# Side-chain choices in a minibinder for a PepSY domain

The target was a PepSY domain-containing protein from Pseudomonadota.

Target sequence: MSARLGYIPRVTLPRFLLLTGLLLLPLAPAQADRDDWRRLGCRNEQDCARQALERGEIRPLEDVLAVARRAVPGDIVGVELDRDDGRWVYEIKVLTAGGKRREIEIEATTLRILEID

Starting minibinder sequence: ERKFKSKEDFARAFLEDLEREEGVDASKFLPAFLKGSDGEEGFLAFPSSSASPEERAKAWRLADEYERLLPNLPQ

The two are predicted to dock like this:
Amino acid sequence: MSARLGYIPRVTLPRFLLLTGLLLLPLAPAQADRDDWRRLGCRNEQDCARQALERGEIRPLEDVLAVARRAVPGDIVGVELDRDDGRWVYEIKVLTAGGKRREIEIEATTLRILEID
Amino acid sequence: ERKFKSKEDFARAFLEDLEREEGVDASKFLPAFLKGSDGEEGFLAFPSSSASPEERAKAWRLADEYERLLPNLPQ
């Protein structure tokens, strides 16, 4: 009669440590091809952003600033505009009175805050 | 060749030139840097709703000139 019936094989170092190797999957480029803005009827990224502003897809400046200042009081020292997954996203950089640099990500169409860093 | 200390300095210089050279109230614009999907950078003056079509045209013409200066930013 073997004493092996009480064994718990699942605690004997799972052979699934191979899964750690799968976390090294190459970062596939999630970027659209180099002519994504041309499919939107634009010449380049700058032209796309200007057209989006003119179409009202990007909310007025005063609305964006009001959201940013309410979220993080301070001086806006940098603004970046990104196109991410078919959305326009503001990255607003703020220098607080305490000298800290904060960043706010705002969806430009809805003014929803996506992240505060 | 004009040099800038930072993106902040670049944006400030743009707003100062907009007022000085074009006579446009700079508080009506928010300078923004565009990040392209291929890593190419651009520059745009984001207008307030109070900016007239003429003021927008002046700001965007100046922003086009400033966009050509982006390689002069330090890394």

All structures and outcomes here were computed predictions, and none was checked by experiment.

## The binder's strands and their surroundings

The first mutant, L44K, ranked far worse than the starting design, which remained the baseline. L44, on the binder's second strand, had rested against target A49 and R50; with lysine there, the binder could not be placed reliably. A positive charge probably suited neither the nonpolar contact nor the neighbouring arginine.

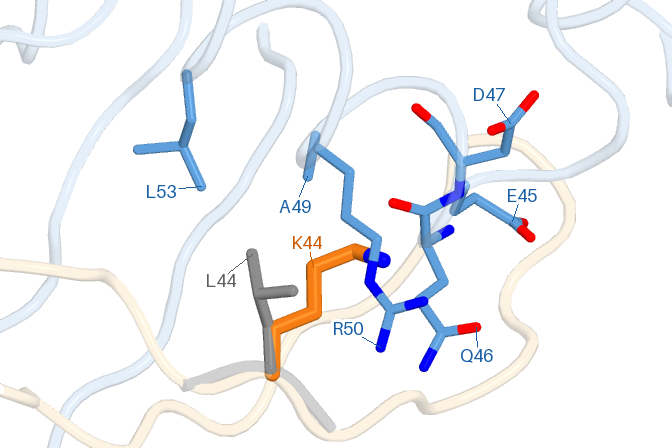
L44K laid onto the earlier pose near target A49, R50 and L53, with the old side chain gray, the new one orange and target residues blue. Dashes in these pictures mark polar contacts in a single prediction; the discussion ignores those that don't recur across predictions.

K7A, F46L and E67Y together ranked about level with the baseline and were not kept. Binder A7 lost the salt bridge to target E80, and Y67 only grazed target Q46 instead of hydrogen-bonding to it. Binder F46 had touched target L53, I58, P60, L61 and Y90, whereas leucine retained only Y90. The pose shifted, and the contacts did not explain why these losses cost so little.

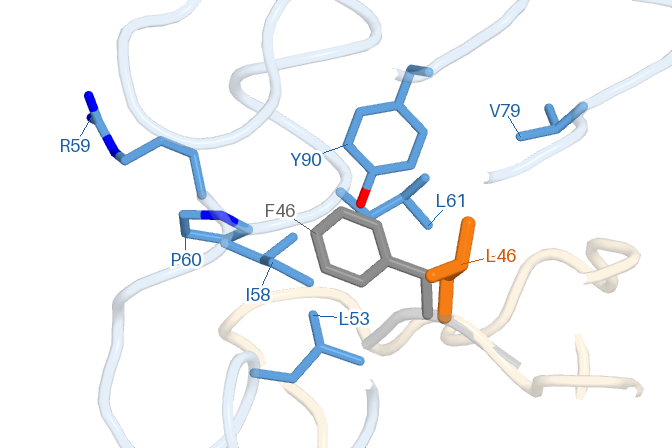
F46L among target L53, I58, P60, L61 and Y90.

S37P was predicted to be tolerated, without gain, and the baseline stood. This binder loop serine had only brushed target D33, W37 and E45, and proline made no lasting contact, so there was apparently little to lose.

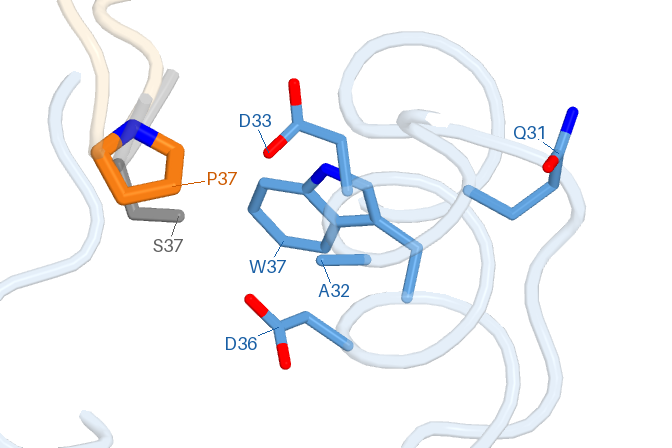
S37P near target D33, D36 and W37.

Combining F33Y with D38E left the ranking essentially unchanged, and neither was retained. Binder residue 33 hydrogen-bonded to target V79 and L81 backbone to backbone, a strand pairing that tyrosine preserved. Binder residue 38 had no steady partner with either acidic side chain.

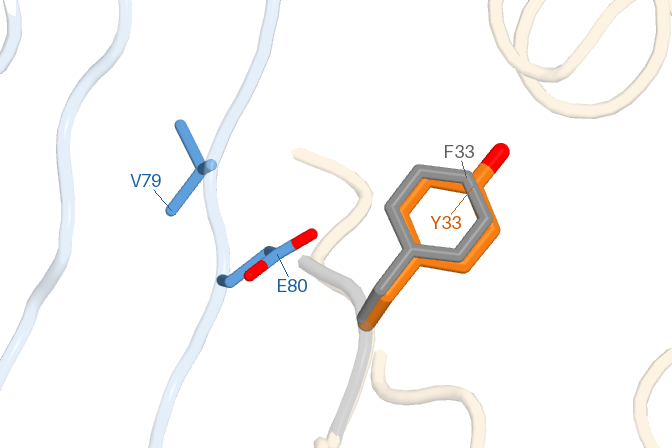
F33Y beside target V79 and E80.

## The flanking helices and the loop at position 49

With K7R and E8D, the modelled interface deteriorated, and the pair was dropped. Binder R7 kept the salt bridge to target E80. Binder E8 had lain against target V77 and paired with R101, but D8 scarcely reached V77 and lost the bridge. The shorter acid was a plausible cause, though it was not tested alone.

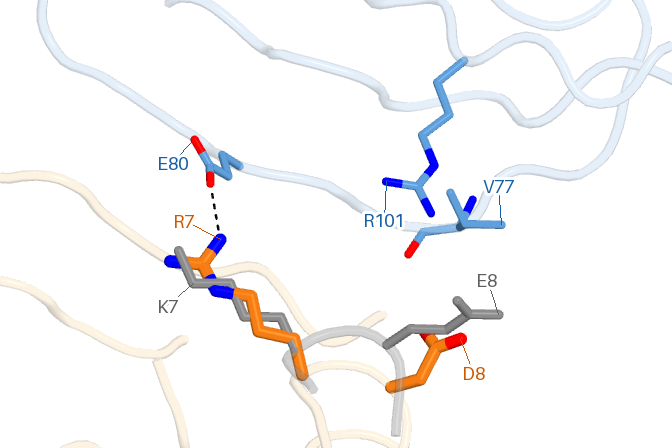
K7R and E8D with target V77, E80 and R101.

S49N made no appreciable difference in silico and was not adopted. Binder S49 had hydrogen-bonded to target E62 through both backbone and side chain. Asparagine kept the backbone bond and leaned against target P60 and E62, apparently an even exchange.

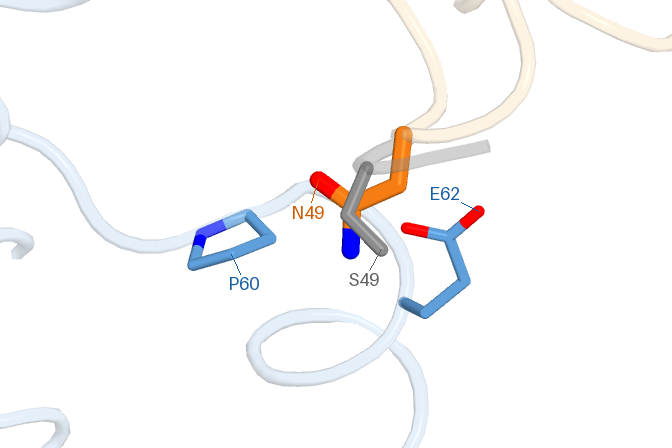
S49N next to target P60 and E62.

The mutant carrying S49K and W60L was predicted to be severely damaging and was discarded. No dependable binding pose emerged. In the baseline, binder S49 had engaged target E62, while W60 had covered target R50 and E54 and made a backbone hydrogen bond to R50. Losing the broad indole surface may have mattered, but the mutations were not separated.

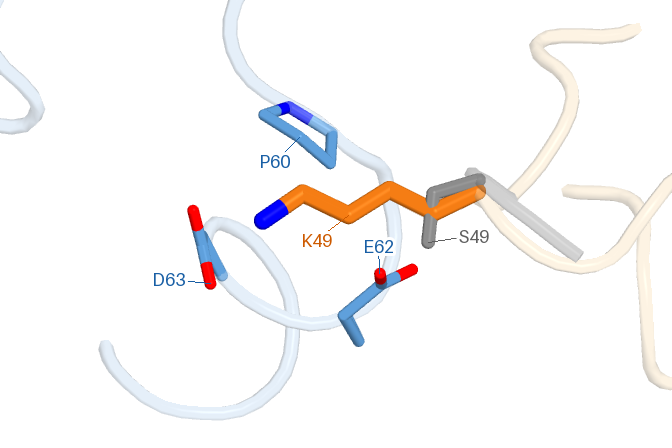
S49K laid onto the earlier pose, near target P60, E62 and D63.

## The second strand and the loop before it

S37P combined with L44M outperformed the starting design in silico and became the baseline. Binder P37 now met target W37, and M44 kept leucine's contacts with target A49 and R50, although a few contacts elsewhere lapsed. Since S37P alone had been neutral, the gain probably came from the flexible, nonpolar methionine or from the combination.

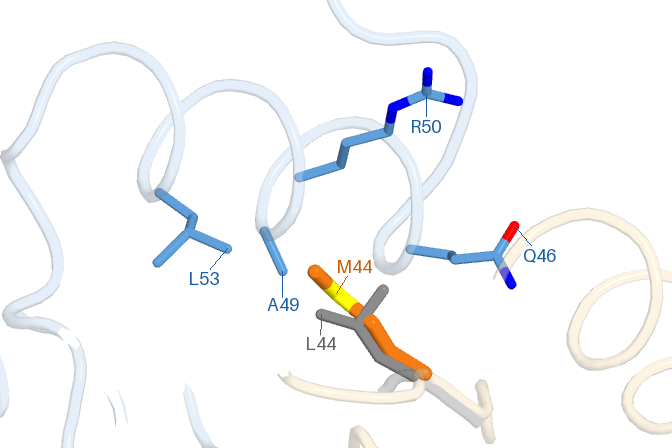
L44M facing target Q46, A49, R50 and L53.

G42Y ranked far worse than this new baseline and was rejected. Glycine had made no steady contact, whereas tyrosine lay across target N44, E45 and Q46. Meanwhile, binder L34 left target A49, and binder K35 lost its salt bridge to target E80 and its backbone pairing with L81. In this sequence background, the added bulk may have disturbed the adjacent strand.

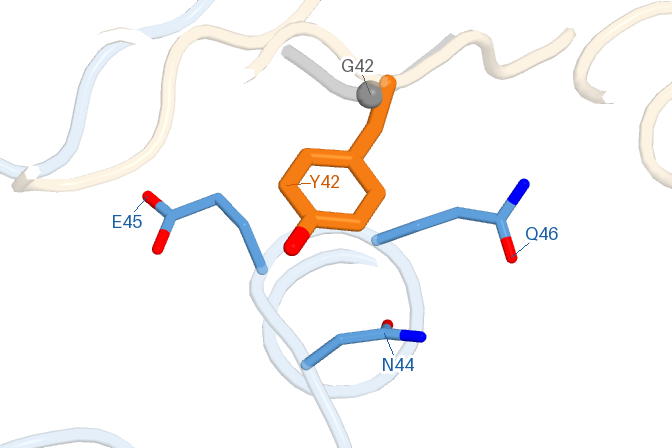
G42Y against target N44, E45 and Q46.

F46V was predicted to be advantageous and was carried forward. In the baseline, binder F46 had touched target L81 and Y90; valine touched only Y90, while binder W60 regained target E54. Valine's β-branched shape favours strands, and its smaller size may have let the surfaces settle together. Wider contact at one position evidently did not guarantee a better design.

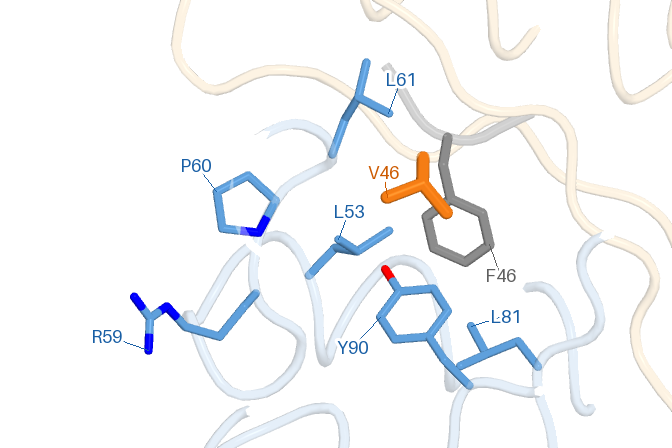
F46V near target L53, L61, L81 and Y90.

The modelled interface deteriorated sharply with E8F, D38Y and P47L, so none was kept. Binder F8 made only glancing contact with target V77, and L47 retained the backbone bond to target L61 but lost proline's contact with L53. Binder residue 38, previously just skimming target R34, now hydrogen-bonded to target D33 and D36. Those new bonds did not rescue the mutant, and no single mutation could be blamed.

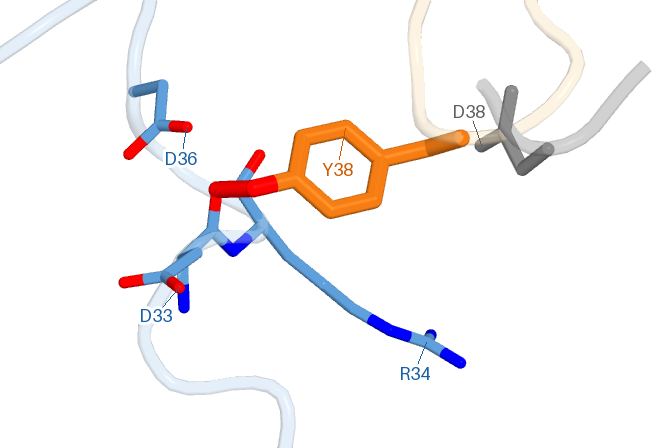
D38Y near target D33, R34 and D36, with the old binder laid onto the new pose.

## The helices and nearby strand positions

K7Y with D64E underperformed in silico and was set aside. Binder Y7 gave up the salt bridge to target E80. Binder E64 still paired with target R50 but lost aspartate's hydrogen bond to Q46, and binder W60 lost its backbone bond to R50. Binder E40 also ended up close to the like-charged target E45. Any of these polar changes could have contributed.

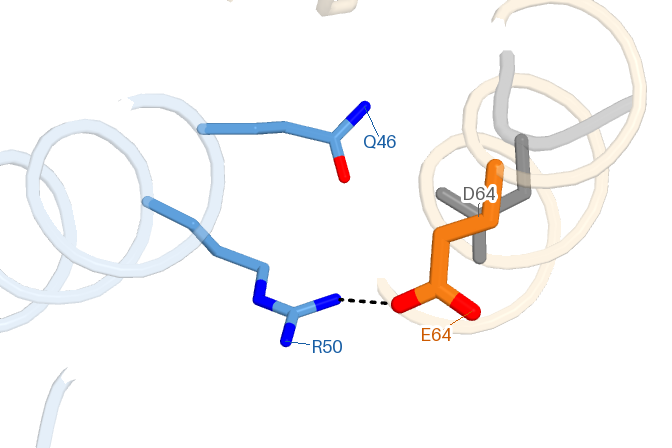
D64E beside target Q46 and R50.

A mutant with S49K, W60Y and E67F ranked worse, leaving the baseline in place. Binder K49 traded serine's side-chain bond to target E62 for a salt bridge with D63. Binder Y60 touched target R50 and hydrogen-bonded to E54, but lacked the backbone bond to R50. Binder F67 lay against target Q46 without a hydrogen bond. The new interactions seemingly failed to repay those surrendered.

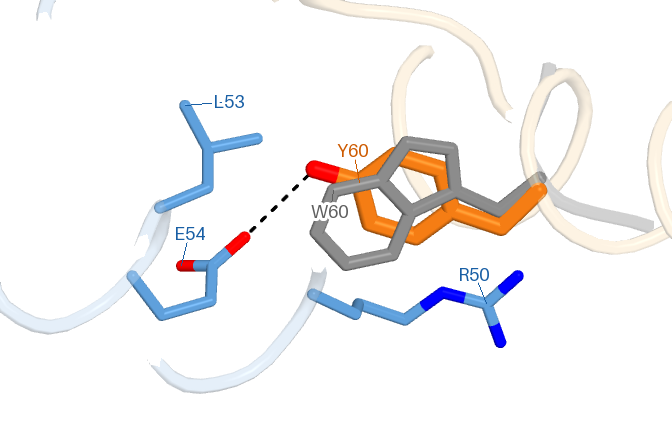
W60Y facing target R50, L53 and E54.

E41L was predicted to be tolerated but brought no advantage and was not kept. Neither side chain at this binder position engaged the target steadily, which fitted the neutral result.

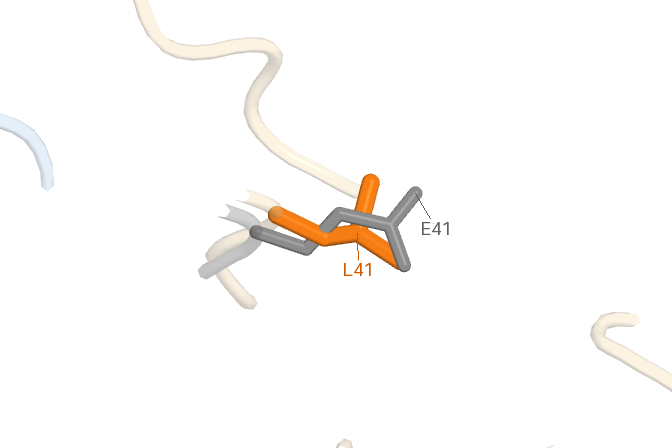
E41L, with no target residue near enough to be drawn.

Together, F33K and W60K were predicted to be highly damaging and were discarded. Binder K33 preserved the backbone pairing with target V79 and L81 and added contact with E80. Binder K60, however, placed a positive charge near target R43 and R50, and the bridge from binder D64 to R50 disappeared. Repulsion was a likely explanation, although F33K may also have affected the binder's own fold.

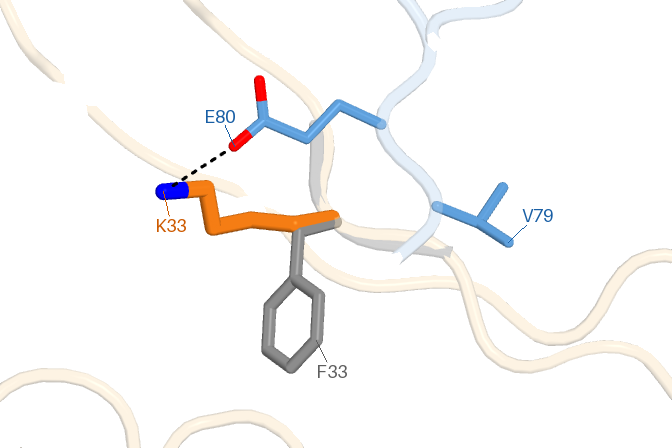
F33K alongside target V79 and E80.

The ranking held steady with E16A and E67N, and the baseline was unchanged. Binder position 16 had no stable target contact before or after, and N67 maintained the hydrogen bond to target Q46. That bond apparently needed a polar group but not a charge.

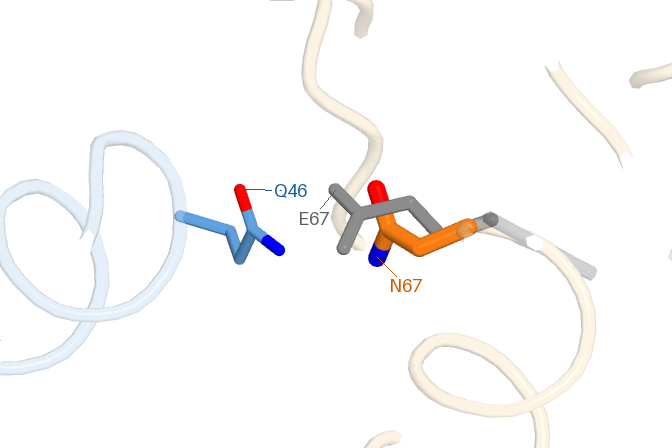
E67N next to target Q46.

## Along and around the target's helices

With E40K, G42Y and M44L, the modelled interface improved, and all three entered the baseline. Binder residue 40 made no steady contact in either form, Y42 lay across target N44, E45 and Q46, and residue 44 moved from target A49 and L53 to R50 and L53. In the binder's loop, P37 gained target E45 and D38 gained target W37.

G42Y alone had ranked far worse, so context mattered. Leucine may have accommodated the ring better, or lysine may have suited the acidic surroundings. Binder K35 lost its backbone bond to target L81 in both mutants, so that loss could not explain the difference.

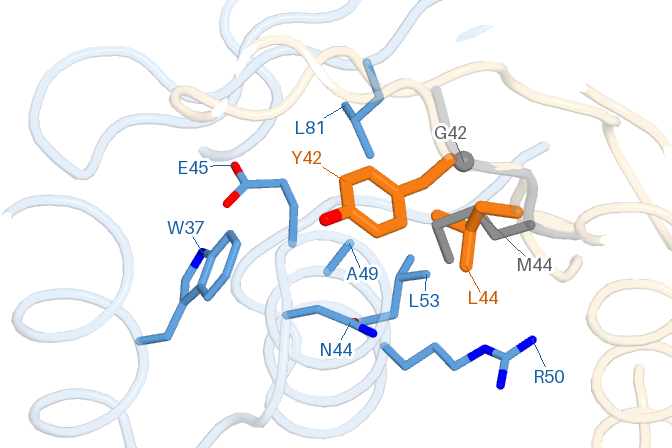
M44L and G42Y near target W37, N44, E45, R50 and L53.

S49H ranked alongside the new baseline and was not taken up. Like asparagine earlier, histidine kept the binder's backbone bond to target E62 and replaced serine's side-chain bond with contact against P60 and E62. The serine hydroxyl therefore seemed dispensable.

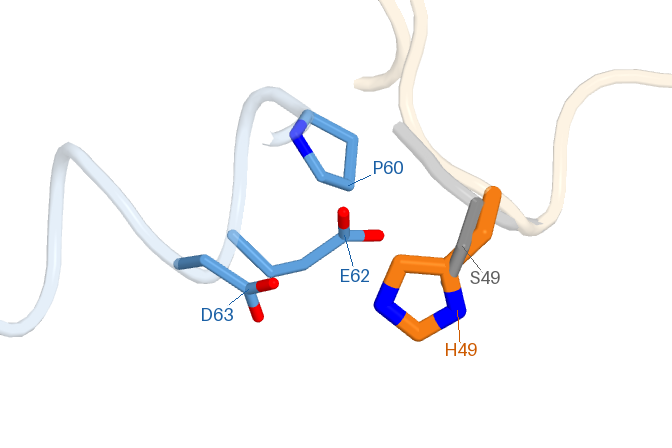
S49H near target P60, E62 and D63.

E8A with D64E was predicted to be tolerated, with no gain, and the baseline stayed. Binder A8 hardly reached target V77, and E64 again kept the bridge to target R50 while losing the bond to Q46. New contacts, from binder Y42 to target W37 and binder L44 to target Q46, may have compensated. Neither shortening residue 8 nor lengthening residue 64 was thus invariably costly.

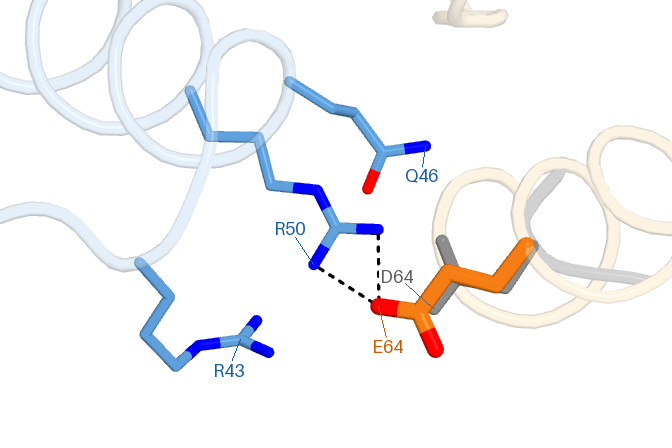
D64E with target R43, Q46 and R50.

## The interface as a whole

The best design was the baseline formed by E40K, G42Y and M44L, and it ranked far better than the start, with a confidently predicted interface. Because position 44 had returned to leucine, its net mutations were S37P, E40K, G42Y and F46V.

Final sequence: ERKFKSKEDFARAFLEDLEREEGVDASKFLPAFLKGPDGKEYFLAVPSSSASPEERAKAWRLADEYERLLPNLPQ

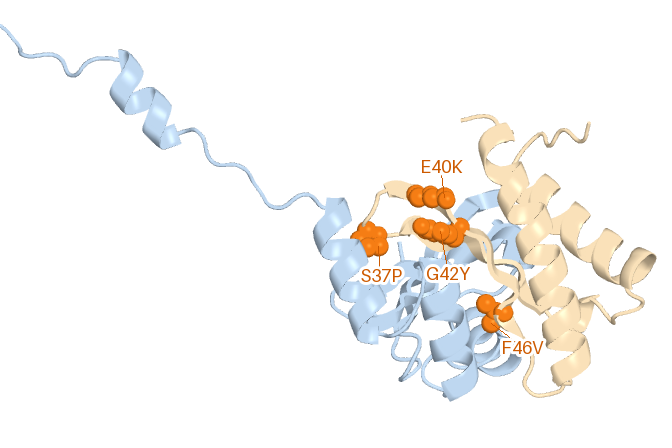
The final complex, with the target pale blue, the binder pale orange and side chains that differ from the start as orange spheres.

The predictions favoured a binder whose backbone paired with target V79 and L81 at position 33 and with target L61 at position 47, supported by nonpolar binder residues L30, A32 and L34. Along the binder's second strand, they favoured leucine or methionine at 44 and a compact valine at 46, against target Y90. Tyrosine at 42 was favoured only in the company of K40 and L44.

On the binder's helices, the preferred design kept tryptophan at 60 over target R50 and E54, an acid at 64 for R50, a polar group at 67 for Q46 and a basic residue at 7 for E80, though the last two could be lost in one combination. Binder position 49 accepted serine, asparagine or histidine, each holding target E62 through the backbone.

The predictions argued against lysine at binder position 44 and probably at 60, both close to target R50. Every mutant that replaced binder W60 ranked worse, always with other mutations present, so retaining that tryptophan was the choice they best supported.